Substitutions in a Minibinder Against a Corynebacterium VOC Domain Protein

The target is a VOC domain-containing protein from Corynebacterium.

Target sequence: MSVPPPIRLEHRQIYVNLPAADLPKLREFYRALGWRLNETFSGEQTASFEVSDHIVVMLLERGYFDSFHQRESIEPRGPREMLNALSASSARDVDELIRRAREAGGTVFREPEGQGPMYSAAFDDPEGHGWEVVYMDPAVLS

Starting binder sequence: GDSEEEVEAALEALIEALLELGEAAGEEEEARIFLAVFREYHPDGAEKLEAIAEELRKAMDAEDLRDAFYSIVYNMRRLGGGPEFEERLREARQ

Co-folded model of the target and the binder:
């Protein structure tokens, strides 16, 4: 047989790098969500948040963020390029995260709502970086 | 304000810890390449360097040493590396 098996690149970590025009403000927003700030790997230009064992959100001061590429970066609340989705363990966790995002100064652009097995919501941080949070009900999936 | 001696001692502790983790993770060559550049572009403060060294030592207890090694190296690059650091890493790998 001449067909090789698929290449299995097992990507075990994701580092979501976001530009921050106002790094102190954005740092406090994400801290208020309950994500853990890793003080060792944070400083004046970088805030490293451990969202889970394999998900890190890196806030980079905008000038520093721009030093890593040769394209234009989107301005705060500019056109949306991506919308990241996080899983949640329960509908209650979806509601809680949305409550925290709203109280911390984010914008909830999709209120928590169920549709079939999915219960989800979405918000922007103060600079327009978007997040979805999704709970998939295992009882409906089985 | 740390003295030059304090910074040097903290840097050497960090280097030793990174080499130990790299060897344990089966990534000794990558650790040496990274350190060849990091020596020139590290953070200035002894306290930060010591904190990084402690993270490296704690990582020796990780369930997957290779994941721990690369996670810490990624964070170190983002903490204060910048474009000159990244270019030097590319050069060192060639």

All structures and effects on binding described here are computed predictions, not measurements.

The first step combines S71E, Y74M, R77K and E86Q. There is reason to expect that they make binding much weaker, and the starting design remains the parent, the best design so far. In its fourth helix, Ser71 hydrogen-bonds to target Tyr15, while Tyr74 rests on Tyr15 and hydrogen-bonds to target Asn17. Methionine lacks the ring and hydroxyl of tyrosine, but the variant has no reliable placement, and no single substitution can be blamed.

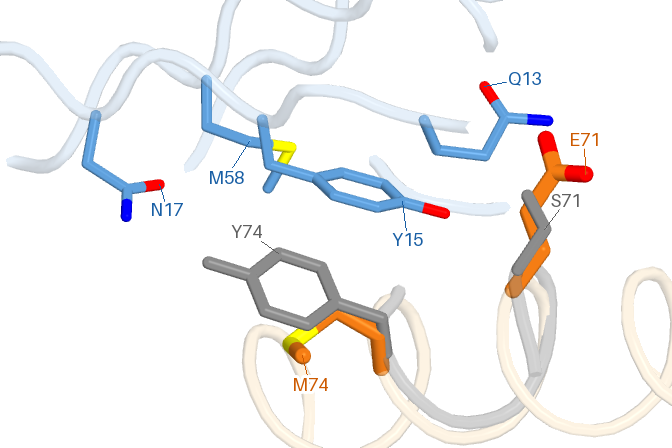
Y74M and S71E near target Tyr15 and Asn17, with old side chains gray, new ones orange and target residues blue. Here and below, any dashes link polar atoms that lie close in one sampled model; the text follows the consensus of the predictions, so the two can differ.

Assuming the binder acquires Y74G alone, the predicted complex is far less stable. Glycine has no side chain to cover target Tyr15 or reach Asn17, and no convincing pose emerges. It also favors helices poorly, which may add to the loss.

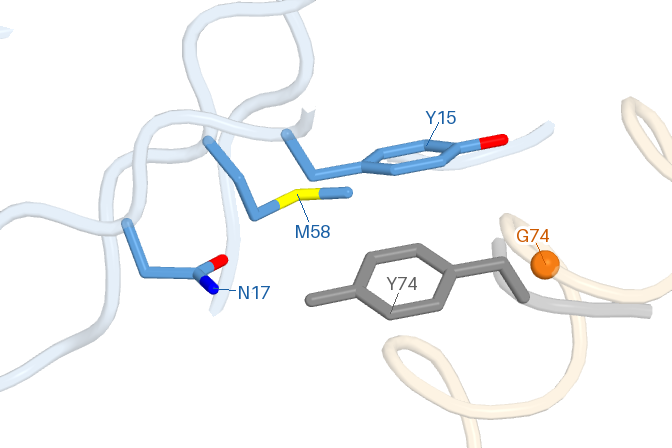
Y74G beside target Tyr15, Asn17 and Met58.

For predicted binding, the combination of K48T, E55S, D64Q and G82W is highly detrimental. The parent's Lys48 hydrogen-bonds to the backbone of target Glu39, Thr40 and Ser42, its Glu55 hydrogen-bonds to Thr40, and its Asp64 forms a salt bridge with target Arg12. The substitutions shorten two side chains, remove charges and crowd a loop with tryptophan. Without a dependable pose, their effects cannot be separated.

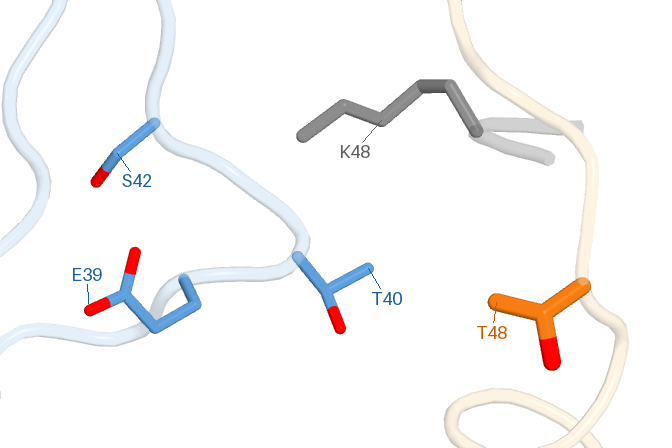
K48T laid onto the parent's pose, near target Glu39, Thr40 and Ser42.

The next step, S71R, is expected to strengthen binding, and the variant becomes the parent. Serine hydrogen-bonds to target Tyr15, whereas the longer arginine reaches the backbone of target Ser52, Asp53 and Ile55 and lies against Asp53 and Val56. Its guanidinium group can donate hydrogen bonds to several carbonyls at once, which probably suits this region.

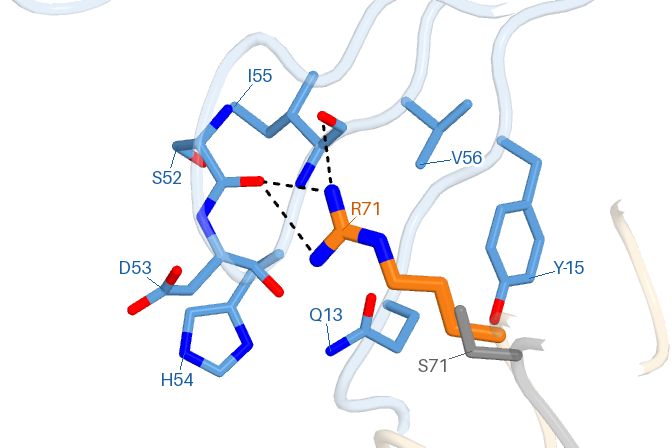
S71R with target Tyr15, Ser52, Asp53, Ile55 and Val56.

With A51H, E55Y, R71Y and N75F, the modelled complex is much less stable and has no trustworthy pose. The binder gives up the arginine's backbone bonds and also Asn75, which touches target Phe41 and hydrogen-bonds to Ser48. Four new rings may be too bulky, though none is tested alone.

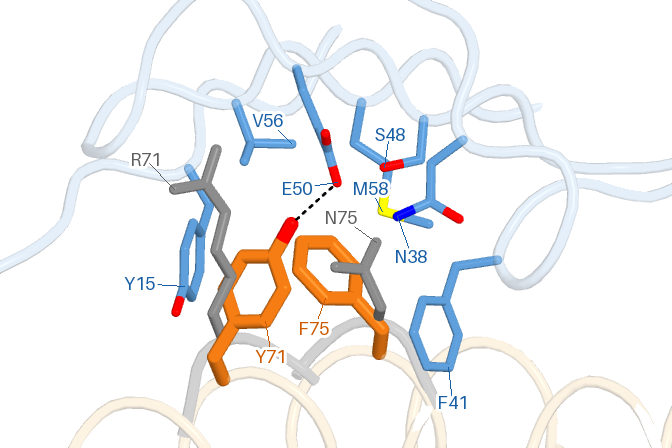
R71Y and N75F near target Phe41, Ser48 and Val56.

As far as predicted binding goes, Y70D is beneficial, and it is carried forward. Tyr70, in the fourth helix, only grazes target Tyr15, and aspartate likewise just brushes Gln13 and Tyr15. Binder Asp67 gains a hydrogen bond involving the backbone to target Gln13, so the benefit may be indirect.

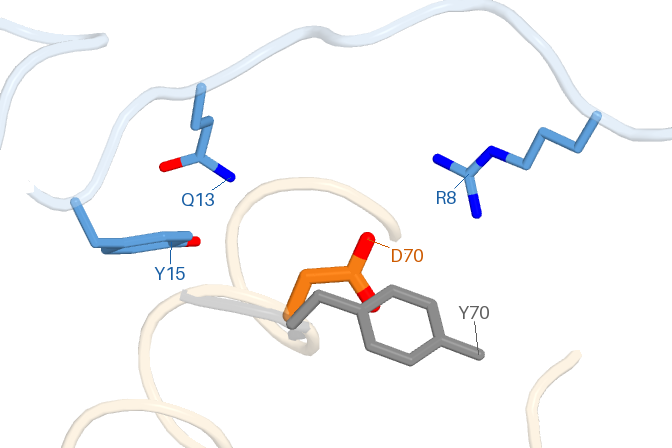
Y70D near target Arg8, Gln13 and Tyr15.

G80S should make binding neither stronger nor weaker, according to the prediction, and is not kept. Both residues scarcely meet target Tyr64. A few contacts elsewhere lapse without evident cost, including that of binder Glu86 with target Phe68.

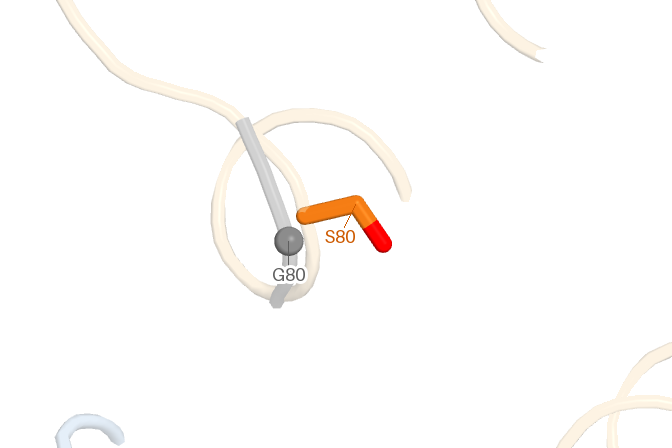
G80S, with no target residue close enough to be drawn.

If the binder takes on E55T, the complex is predicted to be about as stable as before, so the parent stands. From the third helix, glutamate lies against target Thr40 and Phe41, while threonine retains only Phe41. Neither length nor negative charge seems essential here.

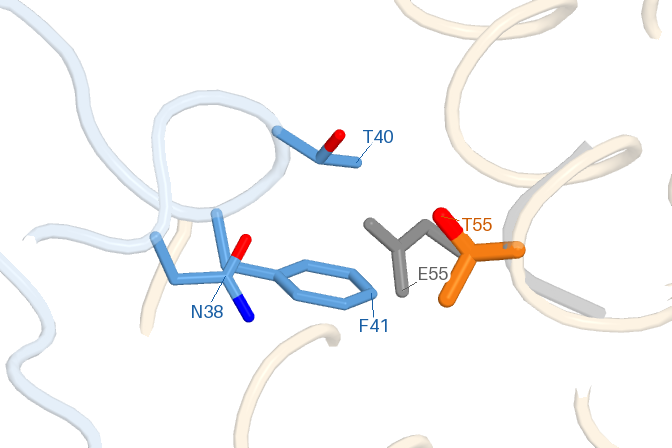
E55T beside target Thr40 and Phe41.

Y74W is neutral for computed binding and is not adopted. Tryptophan covers target Tyr15 and Asn17, although the hydrogen bonds to Asn17 from binder positions 74 and 78 disappear. Set beside the glycine result, this suggests that a broad ring matters more than the tyrosine hydroxyl.

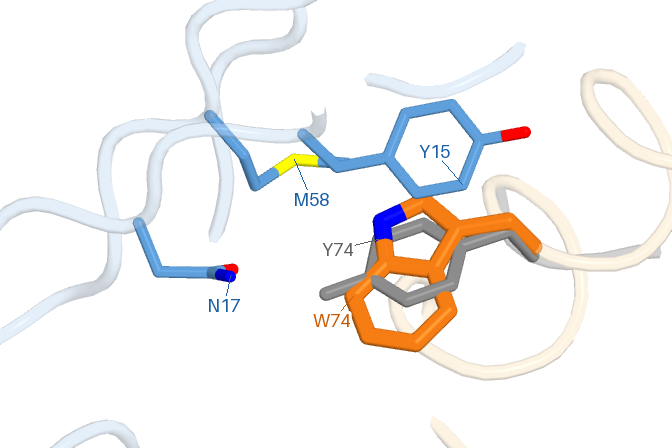
Y74W against target Tyr15, Asn17 and Met58.

Together, K48N, Y74L, R77E and E86R are expected to weaken binding greatly. Binder Asn48 loses the lysine's hold on the target backbone, and Leu74 touches target Tyr15 and Met58 but cannot hydrogen-bond to Asn17. Glu77 stays peripheral, while Arg86 adds hydrogen bonds to target Ser67. The losses apparently outweigh the gains, but the cause is not isolated.

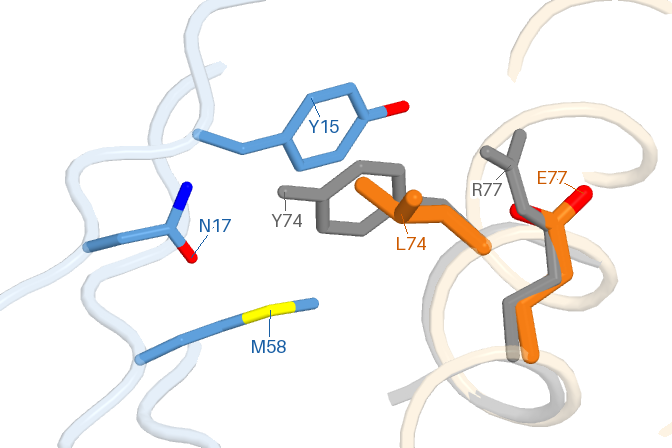
Y74L and R77E, with target Tyr15, Asn17 and Met58.

Given G1S, D44L, R71S and N75Q, the predicted complex is less stable. Binder positions 1 and 44 make no lasting target contact, and Gln75 preserves the bond to target Ser48 while adding contact with Met58. Ser71 abandons the arginine's bonds to target Gln13, Ser52 and Asp53. Since this reverses an earlier gain, it is the likeliest cause.

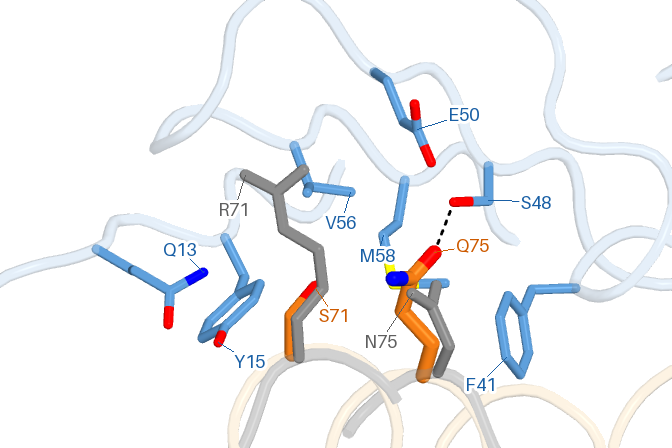
R71S and N75Q near target Gln13, Tyr15, Phe41 and Ser48.

For predicted binding, R78Q is detrimental. From the fourth helix, Arg78 hydrogen-bonds to target Asn17 and stretches across Met58, Leu60 and Phe68. Glutamine keeps only Met58 and a backbone bond with target Tyr64. Because the Asn17 bond lapses harmlessly with Y74W, the reduced hydrophobic packing may matter more.

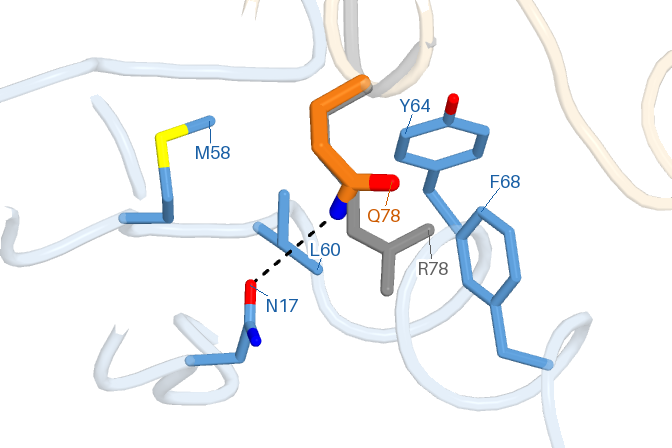
R78Q among target Asn17, Met58, Leu60 and Phe68.

There is reason to expect that N75H, R77Q, L79A and G80E together make binding stronger, and all four pass into the new parent. Binder His75 keeps target Phe41 and the Ser48 hydrogen bond while adding Val56. Ala79 touches target Phe41 and Thr46, where leucine met Phe41 and Ser42. Glu80 also reaches Phe41, Gln77 makes no persistent contact, and Lys48 loses bonds to target Glu39 and Ser42. A snugger fit around Phe41 is plausible, but the credit belongs to the group.

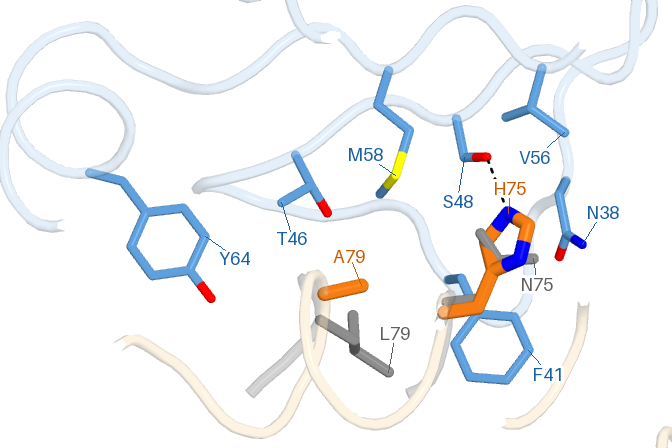
L79A and N75H around target Phe41, Thr46, Ser48 and Val56.

Assuming the binder acquires E86R, the modelled complex is far less stable. In the fifth helix, arginine still touches target Phe68 and adds a bond to the Ser67 backbone. Elsewhere, binder Tyr74 leaves target Met58 and Glu80 leaves Phe41, hinting at a shifted fit, but the contacts do not explain so large a loss.

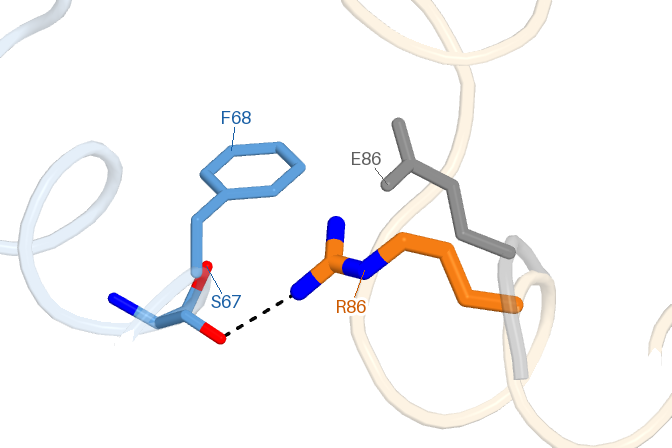
E86R beside target Ser67 and Phe68.

The set I52M, R71M, I72L and R78H is strongly detrimental to predicted binding. Binder Met52 and Leu72 both rest on target Phe41. However, Met71 cannot make the arginine's hydrogen bonds to target Gln13, Ser52 and Asp53, and His78 loses Asn17. Removing both arginines probably costs more than the hydrophobic contacts return.

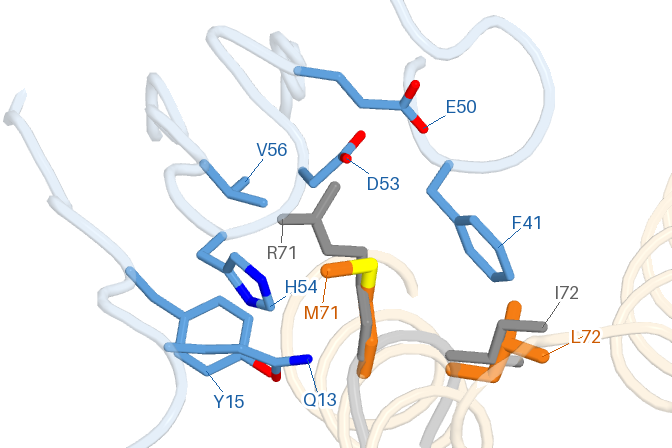
R71M and I72L near target Gln13, Phe41, Asp53 and Val56.

Y74G, now made in the current parent, is expected to make binding much weaker. Tyrosine's contacts with target Tyr15, Met58 and Asn17 shrink to a glancing touch on Tyr15. Binder Arg71 loses bonds to target Gln13 and Ser52, and binder Arg66 approaches the like-charged target Arg12. The ring thus seems to help seat the whole helix.

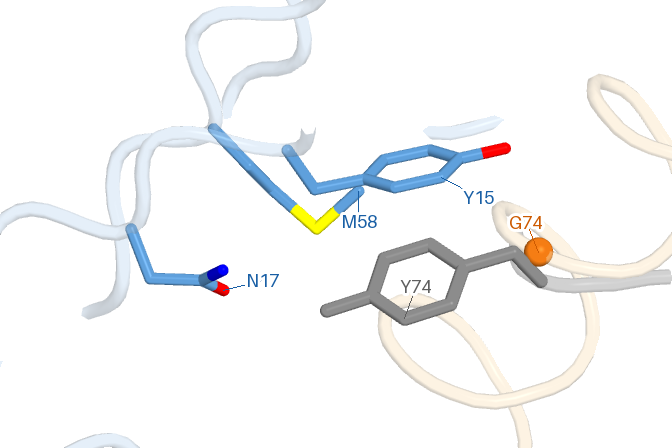
Y74G in the later parent, beside target Tyr15, Asn17 and Met58.

With R71H, the predicted complex is about as stable as before, and arginine is retained. Histidine gives up the bonds to target Gln13, Ser52 and Asp53 but forms one to Glu50. This position apparently accepts more than one way of hydrogen-bonding to the target.

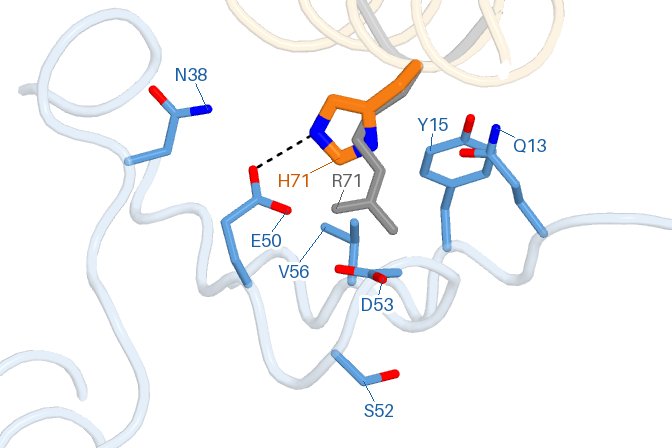
R71H near target Gln13, Glu50, Ser52 and Asp53.

As far as modelled binding goes, R71W, R78W, A79L and E86F are very detrimental together. Binder Trp71 lies on target Phe41, Glu50 and Val56, and Trp78 on Met58, Leu60, Tyr64 and Phe68, but the hydrogen bonds of both arginine side chains vanish. Leu79 loses target Thr46, while Phe86 stays on Phe68. Added hydrophobic bulk appears not to replace the polar contacts, though no substitution is isolated.

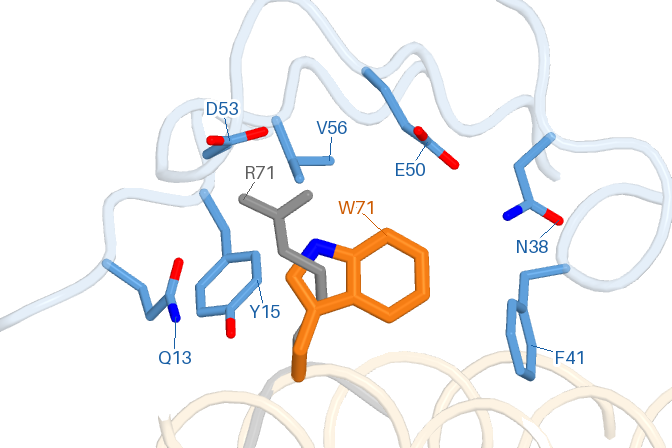
R71W near target Phe41, Glu50 and Val56.

The best design carries Y70D, S71R, N75H, R77Q, L79A and G80E. It is predicted to bind much better than the starting design, with a confidently modelled interface.

Its sequence is: GDSEEEVEAALEALIEALLELGEAAGEEEEARIFLAVFREYHPDGAEKLEAIAEELRKAMDAEDLRDAFDRIVYHMQRAEGGPEFEERLREARQ

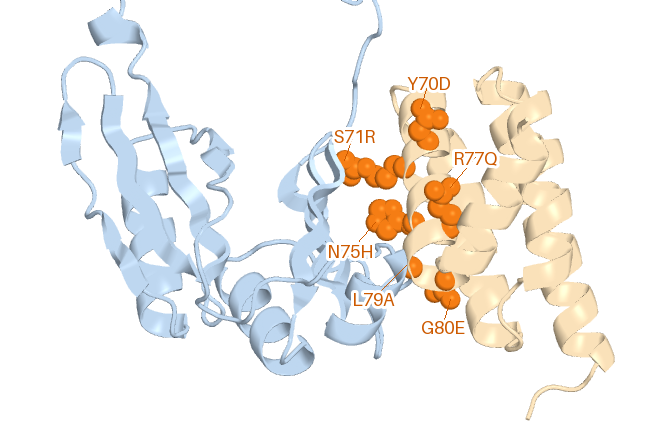
The final complex, with the target pale blue, the binder pale orange and side chains that differ from the start as orange spheres.

The predictions favor an interface carried by the binder's fourth helix. Position 74 needs a large side chain over target Tyr15, with tyrosine and tryptophan both serving. Position 71 favors arginine reaching the target's Ser52 and Asp53 backbone, or histidine reaching Glu50. Position 78 favors arginine, long enough to cross target Met58 and Phe68 while bonding to Asn17. Aspartate is preferred to tyrosine at 70, and His75, Ala79 and Glu80 are favored around target Phe41 as a group with Gln77. Binder Asp64 and Asp67 pair with target Arg12, though neither is tested alone. The predictions argue against glycine at 74, glutamine at 78, arginine at 86, and combinations that trade the polar side chains at 71 and 78 for hydrophobic bulk.